The target is a sulfur relay (sulfurtransferase) complex TusC component of the DsrF/TusC family, from Succinivibrio.

Target sequence: MILIVISTSPLKSGVYIQGIEAALNIAESESESVTVFLDSEFSLSVNEETKGDEHVKRLKQLFLLDIDVYSDRPLCLDNISCLSRKELQKNADKEVVF

Starting nanobody, numbered sequentially along the chain: EVQLVESGGGLVQPGGSLRLSCAASGVTFSTATPGWFRQAPGKGREFVATHRLKGNRWRTNYADSVKGRFTISRDNAGNSVYLQMNSLRAEDTAVYYCLFFERNYGGTGGSYDYWGQGTQVTVSS

Here is the predicted structure of the unmutated complex.
């Protein structure tokens, strides 16, 4: 399992887009599985005030490819549970941070 | 060129059932991933269900709020996708949208989503 961590603020850069696209590409691979973890400035940017924003729209694409998504904090989105990064790392063969 | 037409919405009592249909034209069903989203008043569009091909196996994913109550299915011969909605609740009231999601392979490829016009589902006593 490859763990993709998305931490950067979508207001400061487009780096989060690279993380989402990497997860989507891995999810279409027959030989790899992927999990996405949201934390820090990125997870803070997902709330009731931003629910219509581009970064939230892009995030929801992960659900279309059956990608498990977790967060360091409760979010206002269905299908995202809280879990620690440390717990996710136990099953990760590789971790990539965006 | 791509057209998606939803149907089957309506007014239903809590605990009731509805079956939504989405007829597609101008899209290649074998390469696109169909899905359902919904939008309640004052909210963004929320994921409901997807039915995708990965390799030679069909896979489904559902929003946590609808698991066990909703079932997505497809008819490749008829270019249609369906959403069977059982045990409906007031919180399921929304406009339901059919979409088709298509990924380009490779690191710089774009994604395309095609949306229908939506069908209203109202759950009220």
């Amino acid at each position: 399992m490859i763990l993709i961590v998305i931490s950067t603020s979508p207001l400061k850069s487009g780096v989060y887009i690279q993380g989402i696209e990497a997860a989507l590409n891995i999810a279409e691979s027959e030989s790899e599985s992927v999990t996405v973890f949201l934390d820090s400035e990125f997870s803070l940017s997902v709330n009731e005030e931003t629910k219509g924003d581009e970064h939230v729209k892009r995030l929801k694409q992960l659900f279309l490819l059956d990608i498990d998504v977790y967060s360091d904090r409760p979010l206002c989105l269905d299908n995202i549970s809280c879990l620690s990064r440390k717990e996710l790392q136990k099953n990760a063969d590789k971790e990539v941070v965006f | 060129e791509v057209q998606l037409v939803e149907s089957g919405g309506g007014l239903v009592q809590p605990g009731g059932s509805l079956r939504l249909s989405c007829a597609a034209s101008g899209v290649t069903f074998s390469t696109a991933t169909p899905g359902w989203f919904r939008q309640a008043p004052g909210k963004g569009r929320e994921f409901v269900a997807t039915h995708r091909l990965k390799g030679n196996r069909w896979r489904t994913n559902y929003a946590d709020s609808v698991k066990g109550r909703f079932t997505i299915s497809r008819d490749n011969a008829g270019n249609s996708v369906y959403l069977q909605m059982n045990s409906l609740r007031a919180e399921d009231t929304a406009v339901y949208y059919c979409l088709f999601f298509e990924r380009n392979y490779g690191g710089t490829g774009g994604s395309y989503d095609y949306w229908g016009q939506g069908t209203q589902v109202t759950v009220s006593s």

All structures and effects on binding here are a prediction model's best guesses, and none has been measured.

Would F101K, in the binder's CDR3, change how well it binds compared with the starting design, our first parent? Yes, predicted binding is much weaker. F101 rests against Q61, L64 and L65 on a target helix, and with lysine the model cannot place the binder reliably. A charged tip is probably costly to bury beside two leucines.

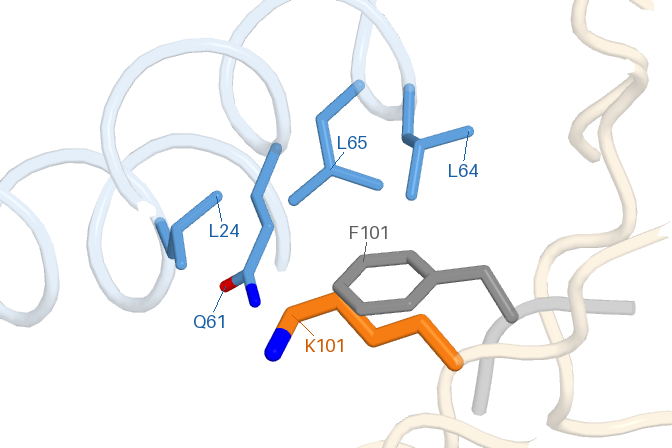
Binder edit F101K near target L24, Q61, L64 and L65, with the old side chain in gray, the new one in orange and target residues in blue. These views use one predicted model apiece and draw its polar contacts as dashes; the discussion ignores those that don't recur across predictions.

Does F101Y help or hurt? It hurts predicted binding badly. Tyrosine keeps the ring that lies against target Q61, L64 and L65, yet the binding position becomes uncertain. Its added hydroxyl may lack room or a hydrogen-bond partner in this greasy patch.

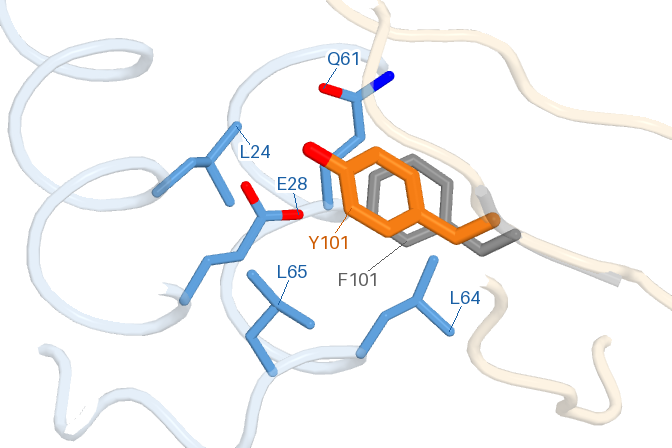
Binder edit F101Y near target L24, E28, Q61, L64 and L65.

Can you tell whether the T50V variant, edited in CDR2, binds less or more avidly than the parent? Less avidly, by prediction. T50 touches target L64 and hydrogen-bonds to its backbone. Valine has nearly the same shape but no hydroxyl, so losing that bond is a likely reason the variant has no dependable modelled fit.

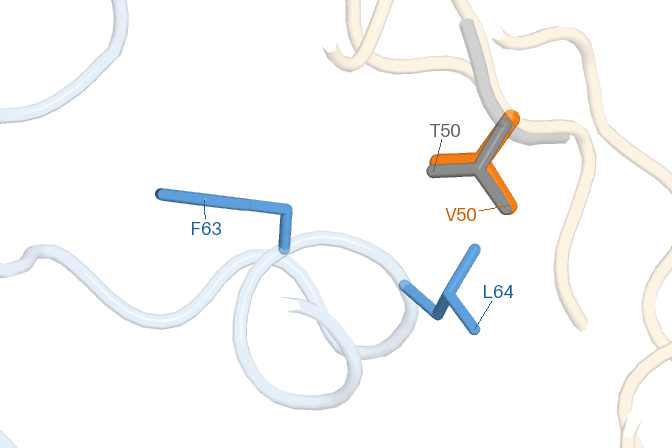
Binder edit T50V near target F63 and L64.

Would K54A in CDR2, together with R103N in CDR3, make any difference? Yes, computed binding is far weaker. K54 only grazes target A27, S29, E30 and E32. R103 does much more, forming salt bridges with target E21 and E28, hydrogen-bonding to N25 and lying against L24. The variant cannot be placed with confidence, and although the arginine is the obvious suspect, this pair cannot apportion the blame.

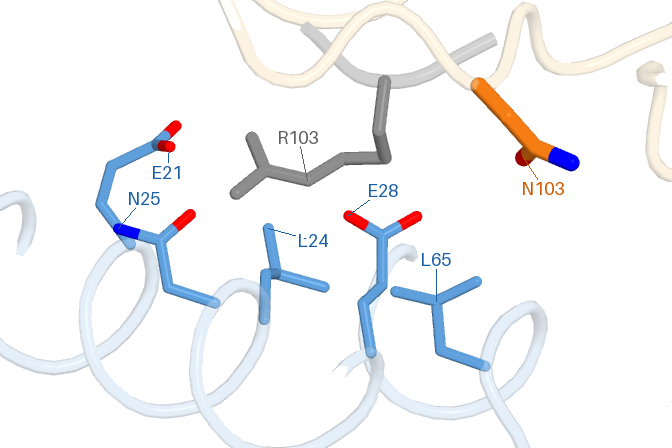
Binder edit R103N near target E21, L24, N25 and E28, with the variant laid onto the parent's pose.

Is F101I a help or a hindrance? A serious hindrance, the model predicts. Isoleucine is nonpolar like phenylalanine, but no clear arrangement replaces the contacts with target Q61, L64 and L65. Shape seems to matter too, since isoleucine is shorter and branches close to the backbone.

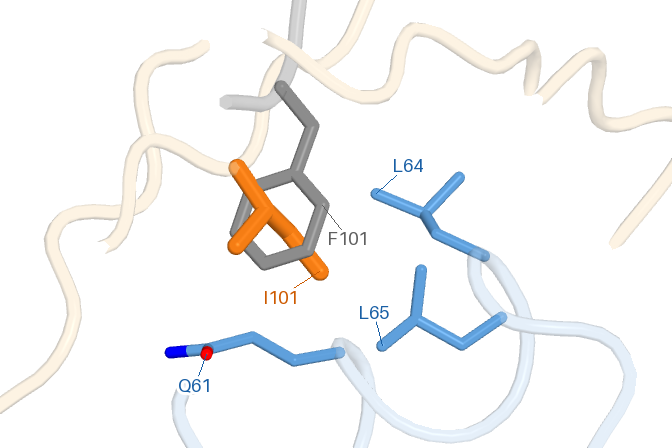
Binder edit F101I near target Q61, L64 and L65.

Would you expect the R52N variant, edited in CDR2, to bind less or more avidly? Less avidly, in the prediction. R52 lies along target L65 and hydrogen-bonds to its backbone. Asparagine can also form hydrogen bonds, but it may be too short to reach, and the modelled complex becomes doubtful.

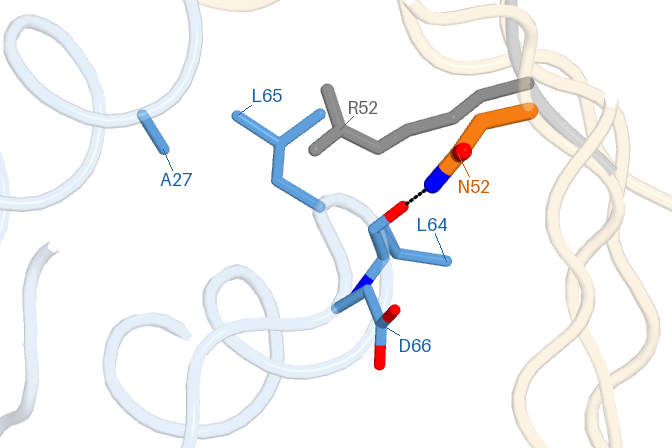
Binder edit R52N near target A27, L64, L65 and D66.

Would T50V combined with R103N bind any differently from the parent? Yes, it is predicted to bind much more weakly. The pair removes the hydroxyl that bonds to the backbone of target L64 and the charge that pairs with E21 and E28, and no trustworthy fit remains. The loss exceeds that of T50V alone, which suggests that R103N adds harm.

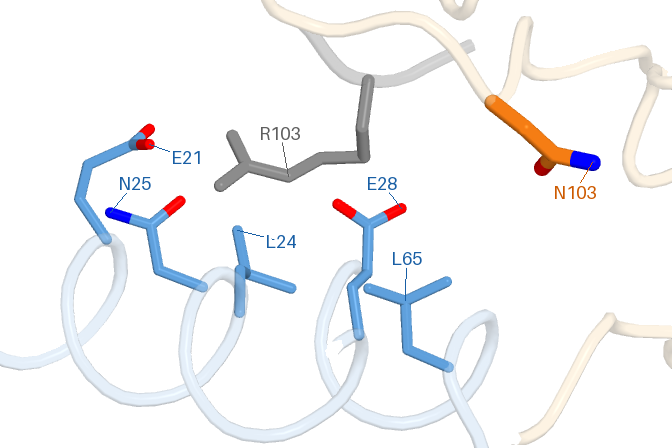
Binder edit R103N near target E21, L24, N25 and E28, with the double variant laid onto the parent's pose.

Do the CDR3 edits R103S and G106T help or hurt? They hurt considerably in the model, which finds no settled position for the binder. Serine is too small and uncharged to bridge target E21 and E28. G106 has no steady contact with the target, but threonine could restrict the loop, so either edit may contribute.

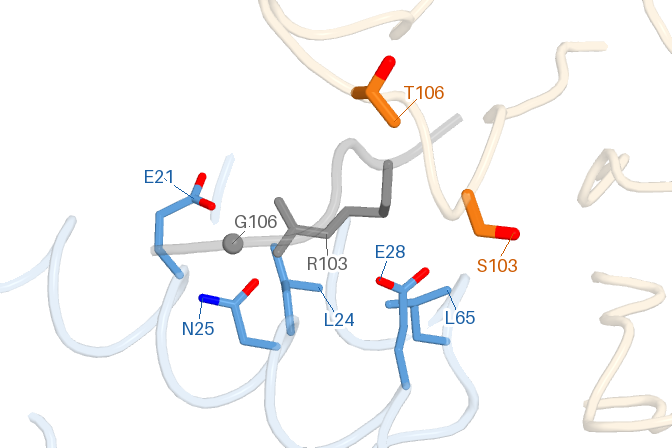
Binder edits R103S and G106T, with target E21, L24, N25 and E28 and the variant laid onto the parent's pose.

Does a variant with R103N alone bind less or more avidly? Far less avidly, as computed. This edit by itself leaves the binding position in doubt and is enough to account for a large loss in both pairs that contain it. The target helix bearing E21, L24, N25 and E28 seems to need arginine's reach and positive charge.

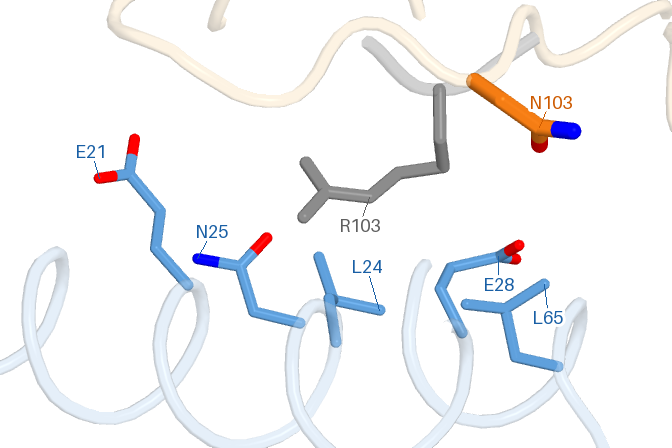
Binder edit R103N near target E21, L24, N25 and E28.

Would K54I alter binding? Yes, it is expected to weaken it, and the model loses confidence in the complex. K54 only brushes target A27, S29, E30 and E32, so its contacts explain little. A nonpolar side chain may simply be ill suited to this polar, acidic loop.

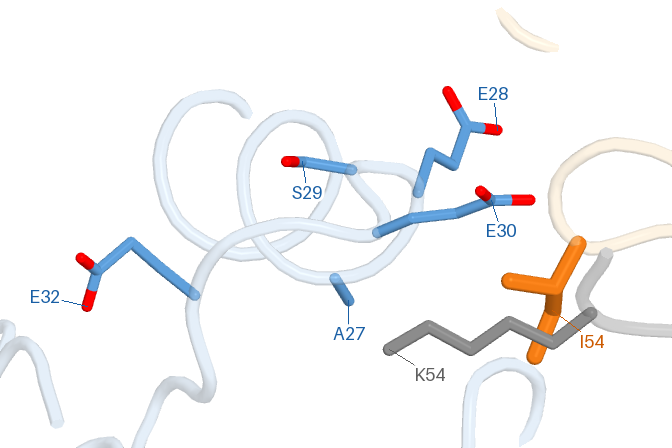
Binder edit K54I near target A27, S29, E30 and E32.

Does K54R help or hurt? It hurts predicted binding. Arginine keeps a positive charge near target E30 and E32, yet the binder's placement is unreliable. Charge alone is apparently insufficient, and lysine's compact tip may suit the loop better than arginine's broad, flat one.

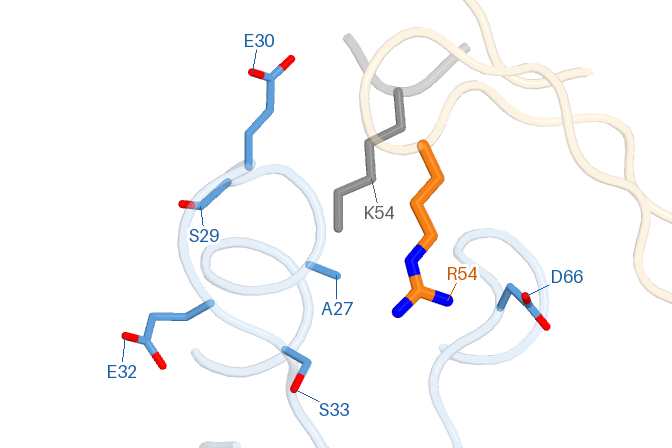
Binder edit K54R near target A27, S29, E30 and E32.

Can you tell whether a variant with F101M and G110R, both in CDR3, binds less or more avidly? Much more avidly, by prediction, and it becomes the parent. M101 keeps the contacts with target Q61, L64 and L65 and adds L24. Flexible, unbranched and nonpolar, methionine may fit where lysine, tyrosine and isoleucine do not. R110 reaches target I17, where glycine had no steady contact, though it also comes near the like charge of target R58. Neither edit is tested alone, so the credit belongs to the pair.

Hydrogen bonds rearrange elsewhere. Binder K54 gains one to the backbone of target E32, binder G55 trades target E30 for the backbone of E28, and binder N61 trades the backbone of target F63 for D66. Binder Y62 loses its backbone bond to target N79.

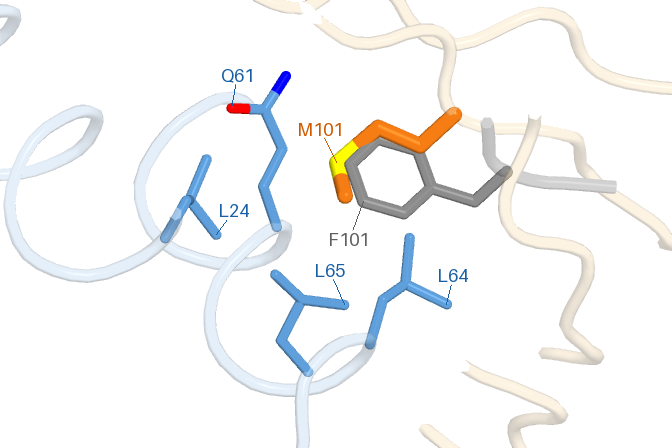
Binder edit F101M near target L24, Q61, L64 and L65.

Would S30G, in the binder's CDR1, change anything relative to this new parent? Yes, modelled binding is stronger, and the edit is carried forward. Neither serine nor glycine here makes steady contact with the target, but nearby binder T33 now touches target L65. Glycine's backbone freedom may let the loop settle differently, an indirect effect at most.

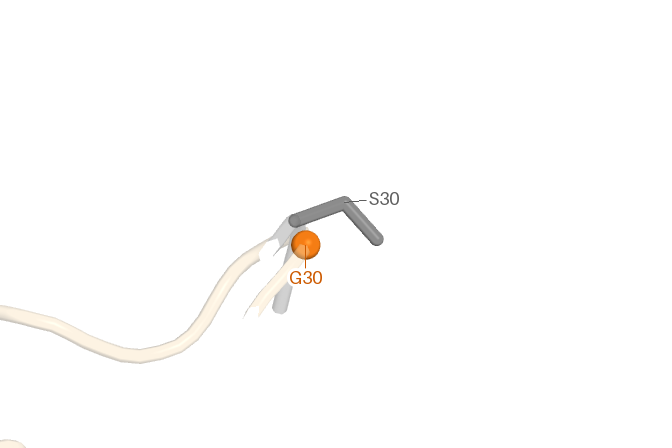
Binder edit S30G, with no target residue close enough to be drawn.

Is S111K, in CDR3, helpful or harmful? Very harmful, according to the prediction. In the parent, S111 hydrogen-bonds to target E21 through both its backbone and its side chain. Lysine might seem a natural partner for glutamate, but it yields no convincing fit. It is probably too long to preserve that close arrangement.

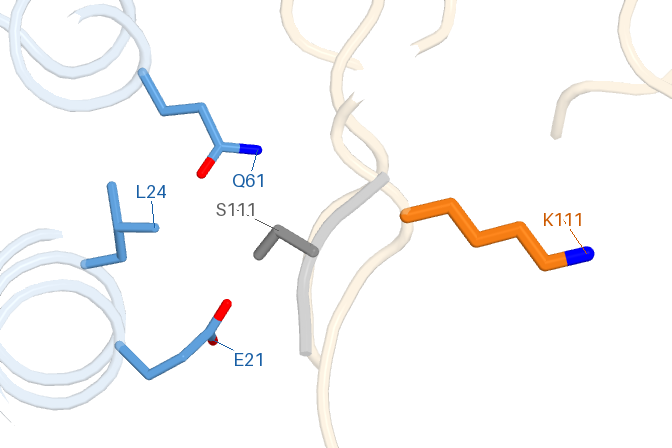
Binder edit S111K near target E21, L24 and Q61.

Should a variant with R103Y and G109P, both in CDR3, bind less or more avidly? Far less avidly, as modelled, with no secure placement. Tyrosine is large but cannot replace the salt bridges to target E21 and E28. G109 only skims target E21, yet proline there could distort the loop, and the two effects cannot be separated.

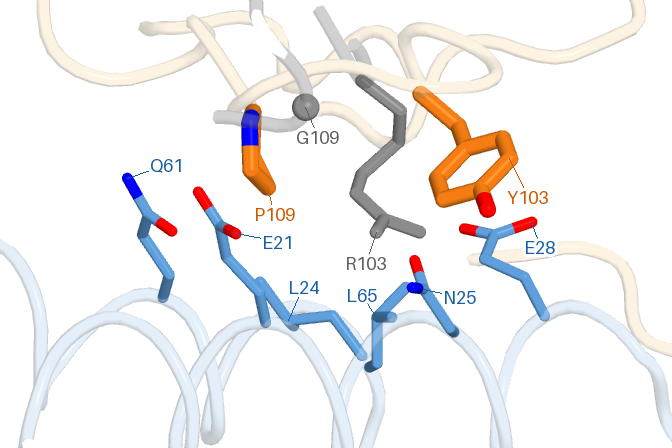
Binder edits R103Y and G109P, with target E21, L24, N25 and E28.

Would R52Y leave the binder binding any differently? Yes, more strongly in the prediction, and this variant becomes the parent. R52 by now hydrogen-bonds to the backbones of target A27 and L65. Tyrosine gives up those bonds but stays against L65, and it both touches and hydrogen-bonds to target D66. Binder K54 picks up a bond to the backbone of A27. Taken with R52N, this suggests that the site needs reach and contact surface more than charge.

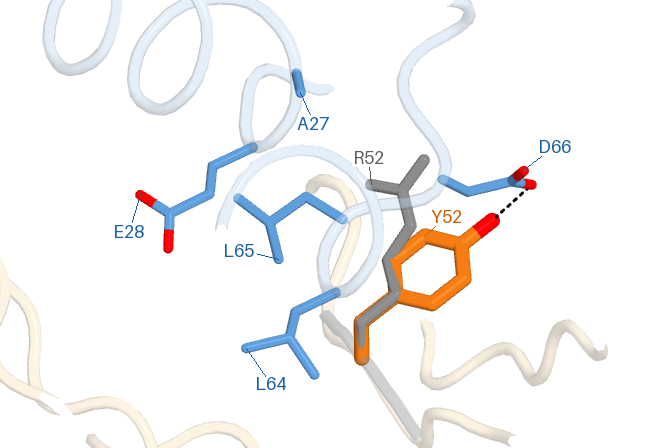
Binder edit R52Y near target A27, L65 and D66.

Does K54I help or hurt in this parent? It hurts predicted binding severely, more than it did in the starting design. K54 now hydrogen-bonds to the backbones of target A27, S29 and E32. Isoleucine's side chain can make no such bonds, and the fit becomes uncertain. The same edit plausibly costs more because the lysine now does more.

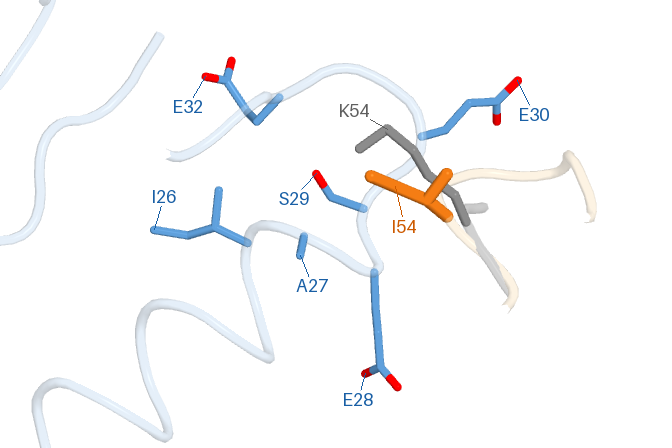
Binder edit K54I near target A27, S29, E30 and E32, with the variant laid onto the parent's pose.

Would you say a variant with G55E in CDR2 and R103P in CDR3 binds less or more avidly? Much less avidly, by prediction, and the binder shifts on the target. P103 merely grazes target E28, losing the arginine's salt bridges and its contacts with L24 and N25. G55's backbone bond to target E28 gives way to one from E55's backbone to E30, and binder K54 loses its bonds to the target backbone. Binder R110 now forms a salt bridge with target E21 and touches L24, but evidently cannot compensate. Either edit could contribute, and neither is kept.

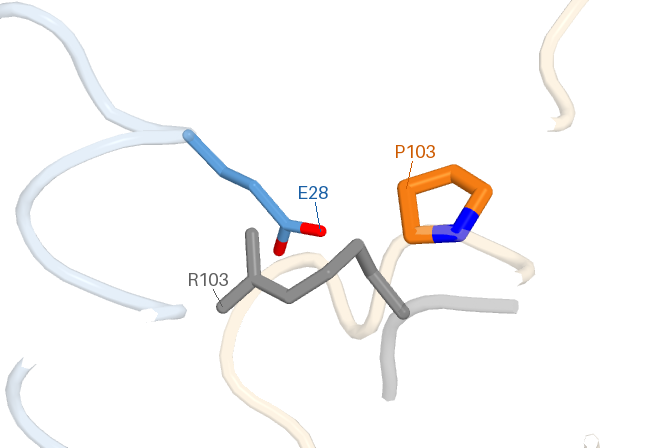
Binder edit R103P near target E28, with the parent laid onto the new pose.

The best design overall carries S30G, R52Y, F101M and G110R. It has a confidently modelled interface and is predicted to bind far better than the starting design.

Final sequence: EVQLVESGGGLVQPGGSLRLSCAASGVTFGTATPGWFRQAPGKGREFVATHYLKGNRWRTNYADSVKGRFTISRDNAGNSVYLQMNSLRAEDTAVYYCLFMERNYGGTGRSYDYWGQGTQVTVSS

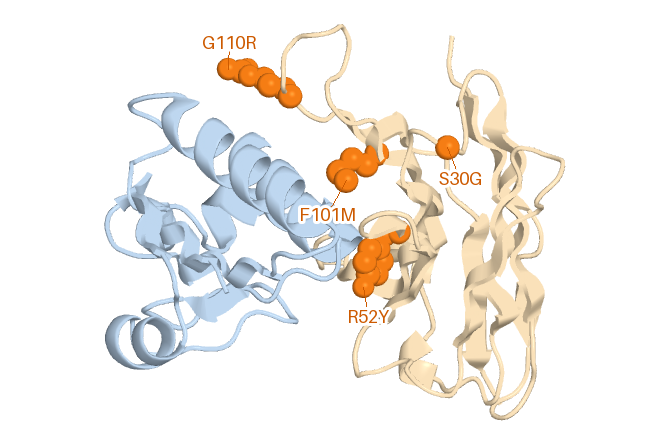
The whole final complex, with the target in pale blue, the binder in pale orange and the side chains that differ from the start as orange spheres.

The predictions favor a binder that covers the target's nonpolar patch while pairing with the acidic residues beside it. Binder F37, F47, L99 and M101 cover the target stretch from K60 to L65. Position 101 appears to need a nonpolar side chain of the right shape: phenylalanine serves, and methionine is favored when paired with R110, which reaches target I17.

On the polar side, the predictions favor arginine at binder position 103 for target E21 and E28, and a small serine at 111 for E21. They also favor threonine at 50 for the backbone of target L64, tyrosine at 52 for L65 and D66, lysine at 54 for the backbone from A27 to E32, and glycine at 30, away from direct contact.

They disfavor replacing R103, putting lysine, tyrosine or isoleucine at 101, shortening 52 to asparagine, or placing lysine at 111 or isoleucine at 54. Even the conservative edits T50V and K54R lower predicted binding, so similar size or charge is no guarantee against this target.